The target is a toxin from Cellulomonadaceae, and the sequence may be one domain of a longer protein: MNIRWTGGADKHGVSREDAVNAMLRHQFRISPFGSSRVPGRAAPDLFIGPGLDGRLLEVMAEVADGRLVVFHVMDARPKILEAARRAQ
The starting binder is a nanobody, numbered sequentially along the chain shown: QVQLVESGGALVQPGGSLRLSCAASGFIDKDSFLRWYRQAPGKEREWVAGMIASSSFTSYEDSVKGRFTISRDDARNTVYLQMNSLKPEDTAVYYCNVGDKGSYWGQGTQVTVSS

This is the structural model for those sequences.
């Protein structure tokens, strides 16, 4: 597995398998989403997509140089989903 | 900018196999999400399979698991969908998709499974 999981990625009780499914099946990918979290690192991307049971998830990850570092996963919040739709 | 051209769609009998190809022109970022979708007549386009270009990480829609395999050949800049044990319900236009910062689609290739 070439995906790293850091920060609070696990704290909302969403499985890593759900998060990966949401990224692979994403309905929206917003790049960049916000500012870089660490000096010298790329700003993160937002993925909005379904988990294994079909519910929408928001996944935030740094995607650069063949690295995928997931630091946030939870059920998609309405405010974030609206932001993704507007950015489209 | 990526342009995608699918090929390999054909008429086959149930139980048959096909390999679809998606030739990409232009750079596919190793962080790209490579995907196949399909659309049957009168239905919405549905996701079939996906992979991360830089990894062996793959996922499949439940009805195709164990029958379909997504893969890529980096040297040929091509994405494949191997379809085995084909069923009439697999009849659709199949689309290749690259989901990176933009979303790029091919024009589609027709697969028909009929006795």
């Amino acid at each position: 597995m070439n995906i790293r999981w850091t920060g609070g990625a696990d704290k909302h009780g969403v499985s890593r398998e759900d998060a990966v499914n949401a990224m692979l099946r994403h309905q929206f990918r917003i790049s960049p989403f916000g500012s870089s979290r660490v000096p010298g690192r790329a700003a993160p991307d937002l993925f909005i997509g379904p988990g294994l049971d079909g519910r929408l998830l928001e996944v935030m990850a740094e995607v650069a140089d063949g690295r995928l570092v997931v630091f946030h996963v939870m059920d998609a919040r309405p405010k974030i989903l609206e932001a993704a739709r507007r950015a489209q | 900018q990526v342009q995608l051209v699918e090929s390999g769609g054909a008429l086959v009998q149930p139980g048959g196999s096909l390999r679809l190809s998606c030739a990409a022109s232009g750079f596919i970022d190793k962080d790209s999400f490579l995907r196949w979708y399909r659309q049957a007549p009168g239905k919405e386009r549905e996701w079939v399979a996906g992979m991360i270009a830089s990894s062996s990480f793959t996922s499949y829609e439940d009805s195709v698991k164990g029958r379909f395999t997504i893969s890529r050949d980096d040297a040929r800049n091509t994405v494949y969908l191997q379809m085995n044990s084909l069923k009439p319900e697999d009849t659709a236009v199949y689309y290749c998709n690259v989901g990176d910062k933009g979303s790029y689609w091919g024009q589609g290739t027709q697969v028909t499974v009929s006795s």
The structures and the effects of the mutations were all worked out by computer from modelled interfaces; none was measured in an experiment.

Trial 1 tested F33I in the nanobody's first binding loop, CDR1. F33 packed against the target's M23, L24, H26, R29 and F47, so the mutation replaced an aromatic ring with a smaller, still hydrophobic side chain. It was predicted to bind better, and I33 was carried forward into the reference. I33 kept packing on L24, H26 and F47 but lost M23 and R29. Fewer contacts don't explain a gain; perhaps the smaller side chain simply suited the space better.

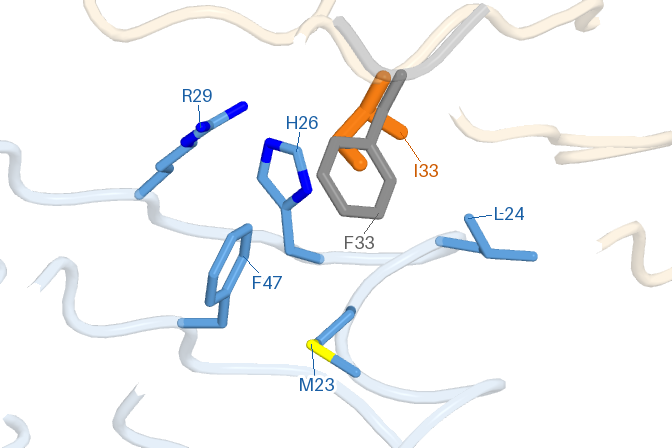
F33I in close-up, with the old side chain in gray, the new one in orange and target residues M23, L24, H26, R29 and F47 in blue. Throughout, dashed lines are the polar contacts of just the one model drawn; a bond that most other predictions lack is treated as absent in the text.

Trial 2 added D100R to that reference. D100 sits in CDR3, where it made only slight contact with the target's R29, and the mutation reversed its charge. Predicted affinity fell sharply, so D100 stayed. The new arginine packed on R29, placing two positive charges close together. Repulsion between them probably contributed, since the model showed no acidic target residue pairing with R100.

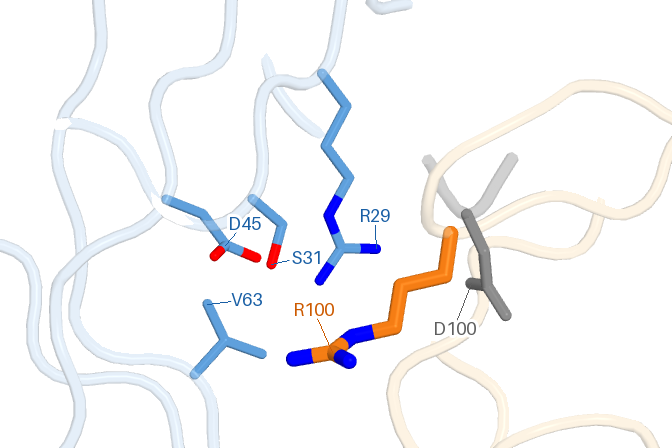
D100R in close-up, with target residues R29, S31, D45 and V63.

Trial 3 tested I52F in CDR2. I52 packed on L24 and L68 of the target, and phenylalanine offered a larger, aromatic surface at the same point. The mutation was predicted to stabilize the complex, and F52 joined I33 in the reference. F52 held on to L24 and L68 and also reached I3 and M23. Nearby, the binder's W47 now packed on L24, and the D31 side chain hydrogen-bonded to the backbone of D65. The wider hydrophobic contact is the likeliest reason for the gain.

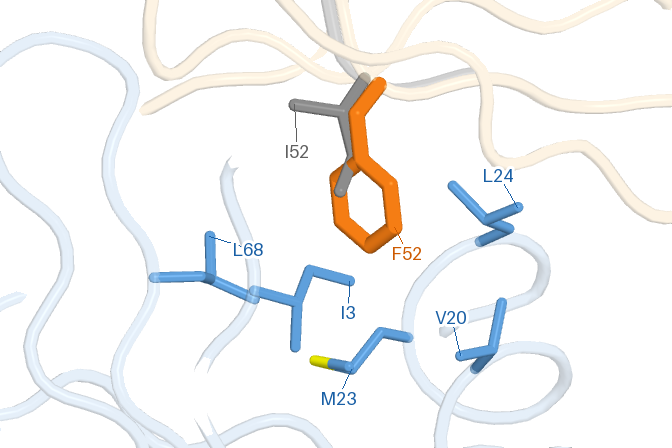
I52F in close-up, with target residues I3, V20, M23, L24 and L68.

Trial 4 combined I33V, F52L and S56G. In the reference, I33 packed on the target's L24, H26 and F47, and F52 on I3, M23, L24 and L68, while S56 had no lasting contact. Together the three mutations were predicted to bind worse, and the reference was kept. V33 lost F47 and L52 lost M23; G56, like S56, touched nothing steadily. D31 gave up its hydrogen bond to the D65 backbone for a salt bridge with R29, but that also brought it near the like-charged D45. Reduced hydrophobic contact may explain the loss, though this trial cannot divide the blame.

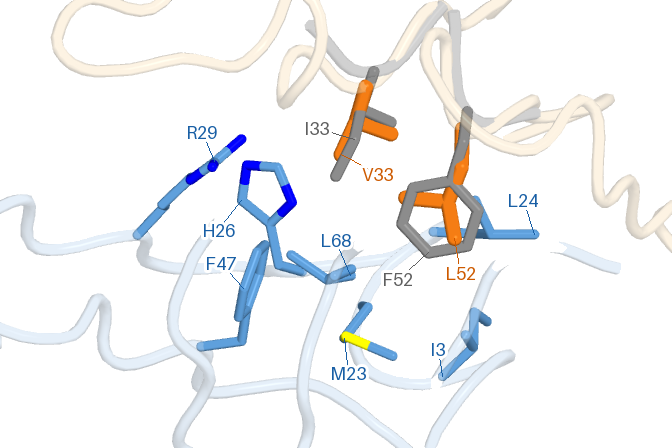
I33V and F52L in close-up, with target residues I3, M23, L24, H26, R29, F47 and L68.

Trial 5 tested T58I, also in CDR2. T58 made only slight contact with the target's L24, and isoleucine made the position more hydrophobic. The mutation was predicted to be tolerated, with computed binding about the same, so the reference did not change. I58 still met L24 only lightly. Elsewhere W47 and S59 stopped packing on L24, and F52 on I3, without a visible penalty overall. Position 58 probably sits too far from a firm contact for added hydrophobicity to help.

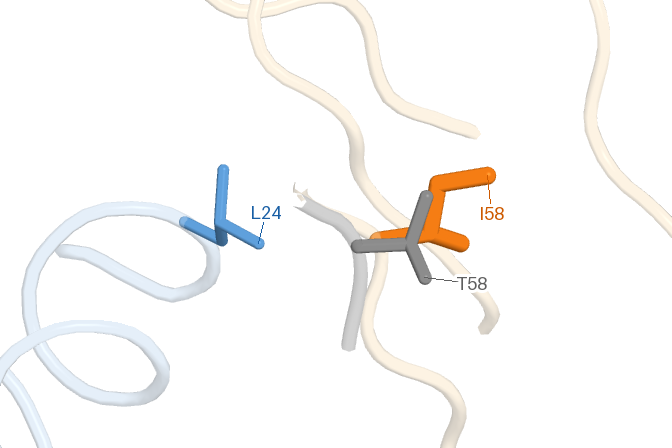
T58I in close-up, with target residue L24.

Trial 6 paired F57A with D100R, this time on the reference carrying I33 and F52. F57, in CDR2, packed on the target's I3 and V20; D100 made only slight contact with R29. The pair was predicted to be advantageous, and both mutations entered the reference. A57 kept just light contact with the target, so the visible gains lay at R100. Its side chain formed a salt bridge with D45 and hydrogen bonds to S31 and to the backbone of V63, while its own backbone hydrogen-bonded to R29. It still lay close to R29's like charge, but the attraction to D45 may have outweighed that. The same D100R had been strongly damaging in trial 2, so its value depended on context. Whether F57A, the earlier I52F or both made the difference was not isolated.

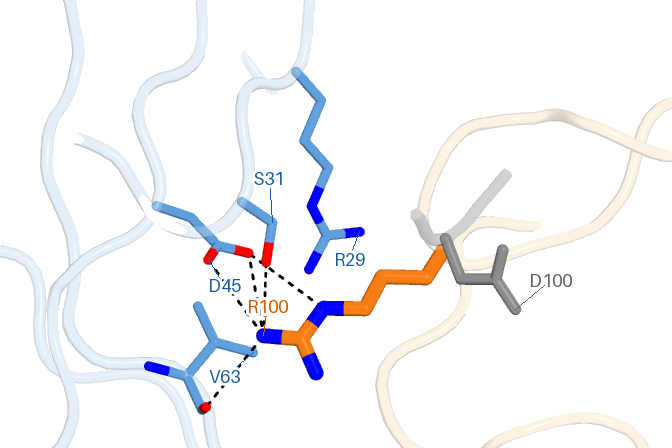
D100R in close-up, from the trial that also carried F57A, with target residues R29, S31, D45 and V63.

Trial 7 tested L34T in CDR1. L34 had no steady contact with the target, and the mutation replaced a hydrophobic side chain with a polar one. The mutation was predicted to destabilize the complex, and L34 was retained. T34 made no steady contact either, but the neighboring R35 lost its hydrogen bond to the backbone of the target's L24. The effect therefore looks indirect: the polar replacement may have disturbed the support for R35, though the contacts cannot prove it.

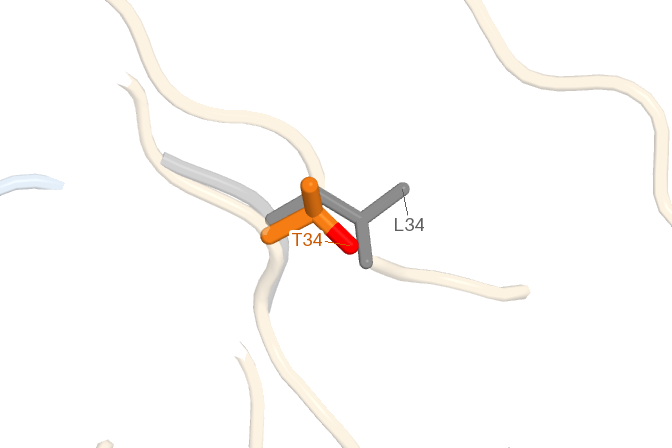
L34T in close-up, where no target residue lies close enough to be drawn.

Trial 8 tested D31Y in CDR1. D31's backbone hydrogen-bonded to the target's R29, while its side chain packed on V63 and A64 and hydrogen-bonded to the backbone of D65 and G66. Computed binding hardly moved, so D31 remained in the reference. Y31 kept the backbone bond to R29 and the side-chain bond to the G66 backbone, and it packed on M1, V63, G66 and R67. Against this, K30 stopped packing on D65 and S54 on G66. Tyrosine can both pack and hydrogen-bond, which may be why the exchange came out nearly even.

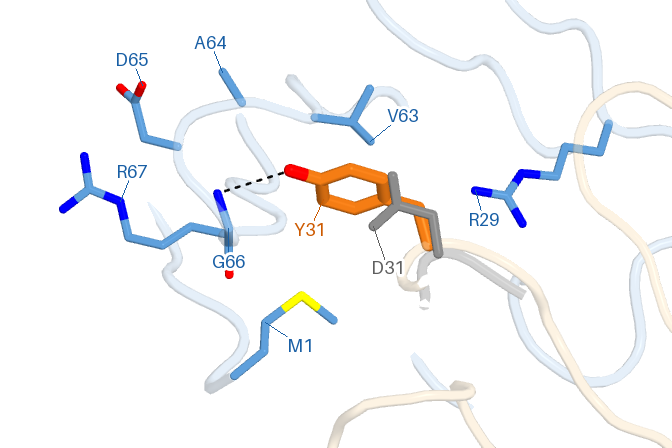
D31Y in close-up, with target residues M1, R29, V63, A64, D65, G66 and R67.

Trial 9 tested F52L alone. F52 packed on the target's I3, M23, L24 and L68; leucine remained hydrophobic but lacked the ring. Predicted affinity fell, and F52 was kept. L52 packed only on I3 and L68. As in trial 4, D31 gained a salt bridge with R29, moved close to D45 and lost its hydrogen bond to the D65 backbone. With F52L isolated, the lost contact with M23 and L24 is a reasonable explanation, and it suggests that this mutation contributed to the drop in trial 4.

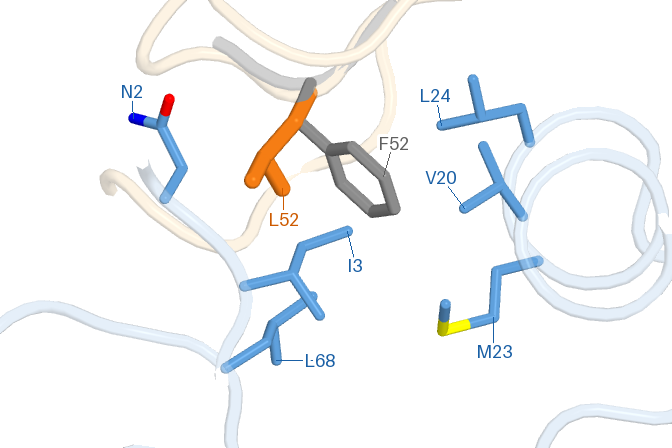
F52L in close-up, with target residues N2, I3, V20, M23, L24 and L68.

Trial 10 combined D31L with G50A. D31 had the contacts described in trial 8, and G50, in CDR2, only lightly touched the target's L24. The pair was predicted to be strongly damaging and was not carried forward. L31 kept the backbone hydrogen bond to R29 and the packing on V63, but it could not replace the aspartate's side-chain hydrogen bonds. A50 packed on L24, while W47 lost both its packing there and its hydrogen bond to the L24 backbone. The extra bulk at position 50 may have displaced W47, but the two mutations were not separated here.

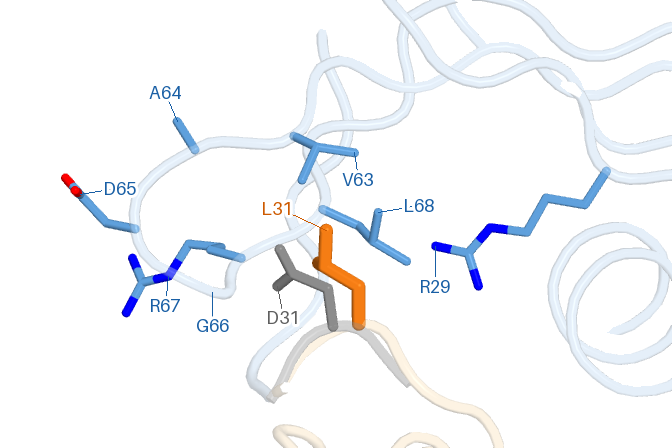
D31L in close-up, from the trial that also carried G50A, with target residues R29, V63, A64, D65, G66, R67 and L68.

Trial 11 combined D31S, S55T and S59D. Besides D31's contacts, the reference had S55 packing on and hydrogen-bonding to the target's N2, and S59 hydrogen-bonding to N21 while packing on N21 and L24. The set was predicted to destabilize the complex strongly, and the reference stood. S31 gained a side-chain hydrogen bond to R29 and kept the backbone one. However, T55 lost the hydrogen bond to N2, and D59 kept only light contact with N21, L24 and R25. A charged group beside hydrophobic L24 may have been part of the problem, but no single mutation can be blamed.

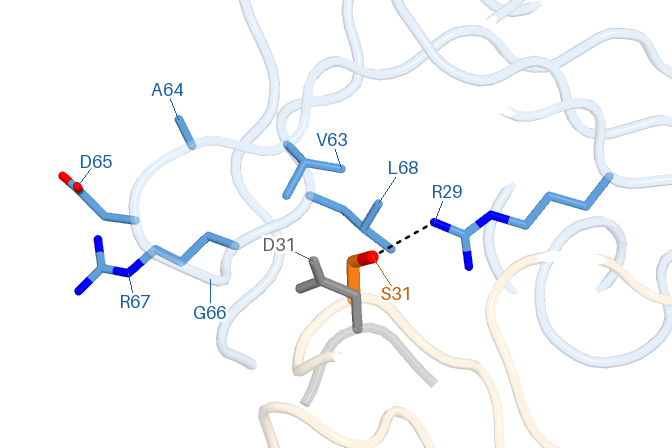
D31S in close-up, from the trial that also carried S55T and S59D, with target residues R29, V63, A64, D65, G66, R67 and L68.

Trial 12 combined K30R with G50L. K30 packed on the target's D65 and G66, and arginine would keep its positive charge; G50 had only light contact with L24, and leucine is far bulkier. Computed binding went down steeply, and neither mutation was kept. The model gave no placement reliable enough for reading new contacts, so the cause stays open. A large side chain in place of glycine is one plausible culprit, but K30R was not tested separately.

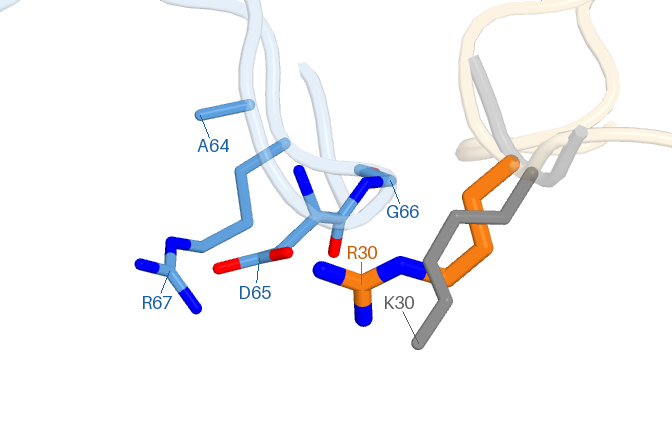
K30R, from the trial that also carried G50L, laid onto the earlier design's pose with target residues A64, D65, G66 and R67.

Trial 13 tested D31L alone against the same reference. The aspartate's side-chain hydrogen bonds to the backbone of the target's D65 and G66 were again at stake. The mutation was predicted to bind worse, and D31 stayed. L31 packed on M1 and V63 and kept the backbone bond to R29, but K30 lost D65, S54 lost G66, and R100 lost its hydrogen bond to the V63 backbone. Leucine cannot make side-chain hydrogen bonds, which probably mattered. The drop was smaller than in trial 10, so G50A likely added to the damage there.

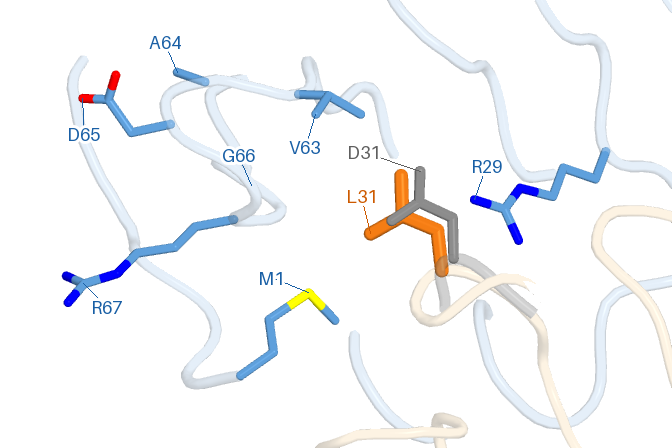
D31L in close-up, with target residues M1, R29, V63, A64, D65, G66 and R67.

Trial 14 combined R35Y with S55Q. R35, in CDR1, hydrogen-bonded through its side chain to the backbone of the target's L24 and H26 and to the H26 side chain; S55 packed on and hydrogen-bonded to N2. The pair was predicted to be highly damaging, and the reference was unchanged. Y35 kept only the bond to the L24 backbone. Q55 packed on M1, I3 and L68 and hydrogen-bonded to the backbone of I3 and G66, but these additions did not compensate. Losing R35's bonds to H26 is a likely contributor, although W47 also lost its contacts with L24.

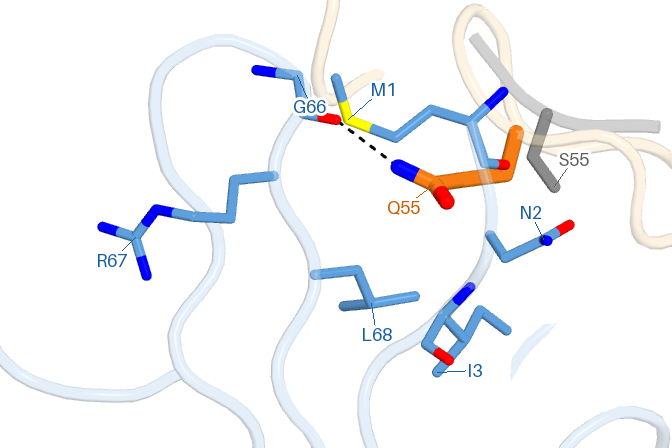
S55Q in close-up, from the trial that also carried R35Y, with target residues M1, N2, I3, G66, R67 and L68.

Trial 15 combined D31N, F52Y and S59L, touching D31's polar contacts, F52's hydrophobic packing and S59's hydrogen bond to the target's N21. The complex was predicted to be strongly destabilized, and the reference was retained. The whole binder shifted in the model. N31 hydrogen-bonded to the R67 backbone, and Y52 to the backbone of G66 and R67, but Y52 now packed only on L68. L59 packed on N21 and L24 without the hydrogen bond. Tyrosine's polar group may have favored a placement that gave up hydrophobic contact, but the three effects cannot be separated.

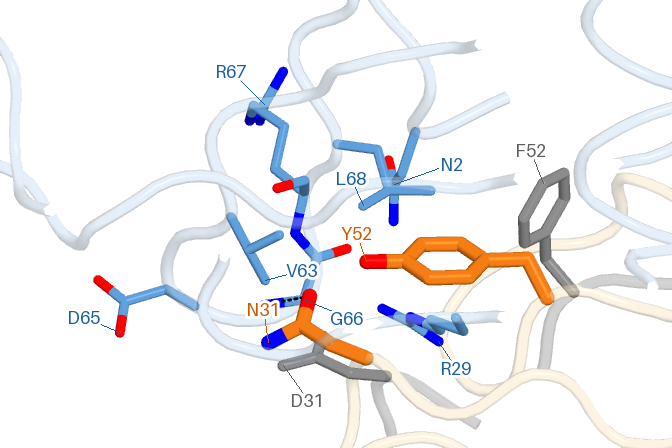
D31N and F52Y in close-up, from the trial that also carried S59L, with target residues N2, R29, V63, D65, G66, R67 and L68.

Trial 16 combined F52L with S59A. F52 packed on the target's I3, M23, L24 and L68, and S59 contacted N21 and L24. Together they were predicted to bind worse, so both original residues stayed. L52 again packed only on I3 and L68, while A59 still packed on N21 and L24 but lost the hydrogen bond to N21. F52L alone had already lowered predicted affinity in trial 9, so it may account for much of this loss; the share due to S59A is unclear.

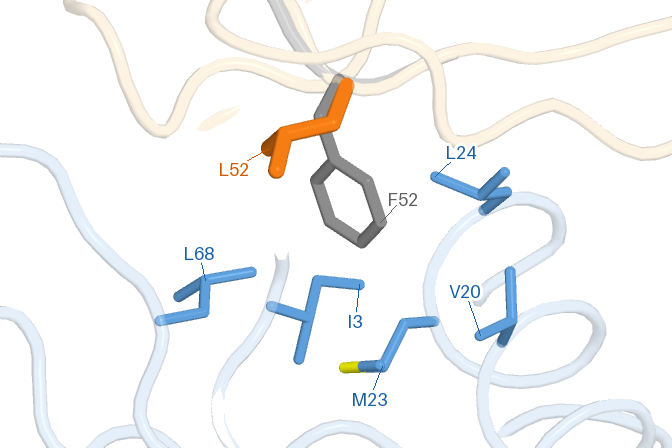
F52L in close-up, from the trial that also carried S59A, with target residues I3, V20, M23, L24 and L68.

Trial 17 tested T58M. T58 lightly touched the target's V20 and L24, and methionine offered a longer, more hydrophobic side chain. It was predicted to be tolerated without improving the complex, so T58 remained. M58 made the same light contacts. As with T58I, a larger hydrophobic side chain gained no firm hold here.

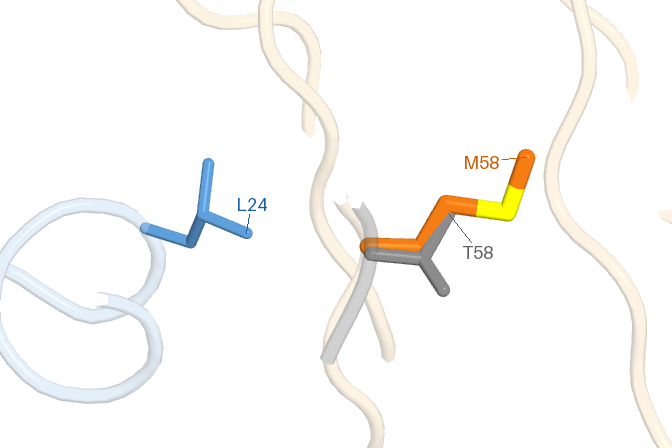
T58M in close-up, with target residue L24.

Trial 18 combined D31G, I33D and G102D. D31 still had its side-chain and backbone bonds, I33 packed on the target's L24, and G102, in CDR3, had no steady contact. The set was predicted to be advantageous, and all three mutations entered the reference. G31 kept only the backbone hydrogen bond to R29. D33 formed a salt bridge with R29 and a hydrogen bond to H26, while F52 added packing on F47 and R100 on V63. D102 still had no steady target contact. The attraction between D33 and R29 is the most visible likely reason, but the trial does not isolate it.

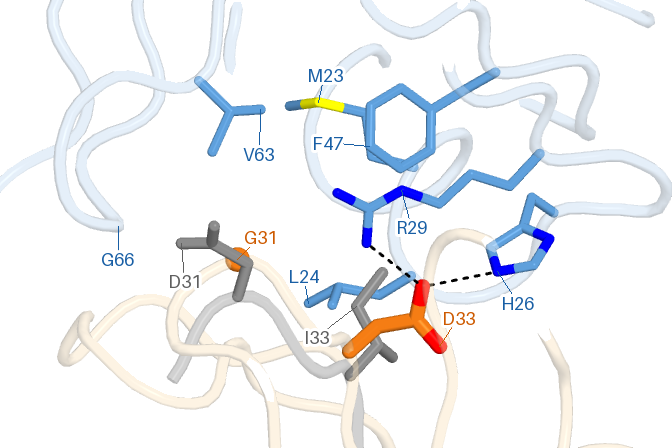
D31G and I33D in close-up, from the trial that also carried G102D, with target residues M23, L24, H26, R29, F47, V63 and G66.

The design from trial 18 was the best overall, and its computed binding was far better than the starting nanobody's. It differs from the start by G31, D33, F52, A57, R100 and D102: QVQLVESGGALVQPGGSLRLSCAASGFIDKGSDLRWYRQAPGKEREWVAGMFASSSATSYEDSVKGRFTISRDDARNTVYLQMNSLKPEDTAVYYCNVGRKDSYWGQGTQVTVSS

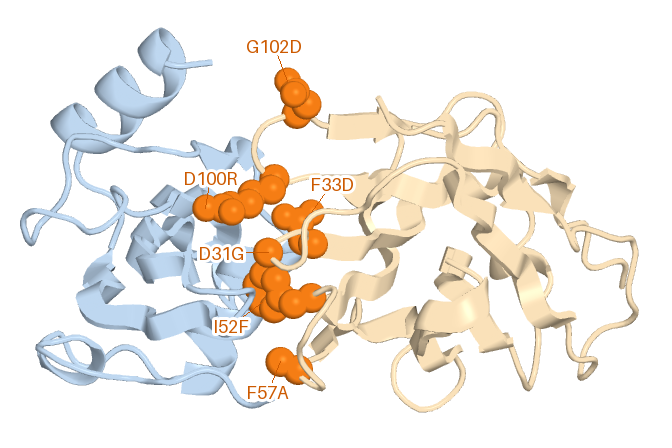
The whole final complex, with the target in pale blue, the binder in pale orange and the side chains that differ from the start as orange spheres.

What the predictions favor for this target is a hydrophobic anchor surrounded by well-matched polar contacts. Position 52 is the clearest case: phenylalanine, packing on I3, M23, L24, F47 and L68 in the final model, did better than isoleucine or leucine, and tyrosine appeared only in a failing combination. Position 35 appears to need arginine's hydrogen bonds around L24 and H26. Position 59 is best left as serine, bonded to N21, though its replacements were never tested alone.

Charge calls for care, because R29 and D45 both lie within reach. An acid at 33 can pair with R29, and an arginine at 100 can pair with D45, but that arginine looked harmful before the surroundings changed. At position 31, leucine was unfavorable, tyrosine was neutral, and glycine worked alongside D33; the backbone bond to R29 persisted throughout. Position 50 seems best kept as glycine, since both larger residues came with steep losses. Position 34 favors leucine over threonine despite having no direct contact, while position 58 offers little to gain from greasier side chains. The broader lesson is to fill the hydrophobic patch, give each charge an opposite partner, and retest a mutation when its neighbors change.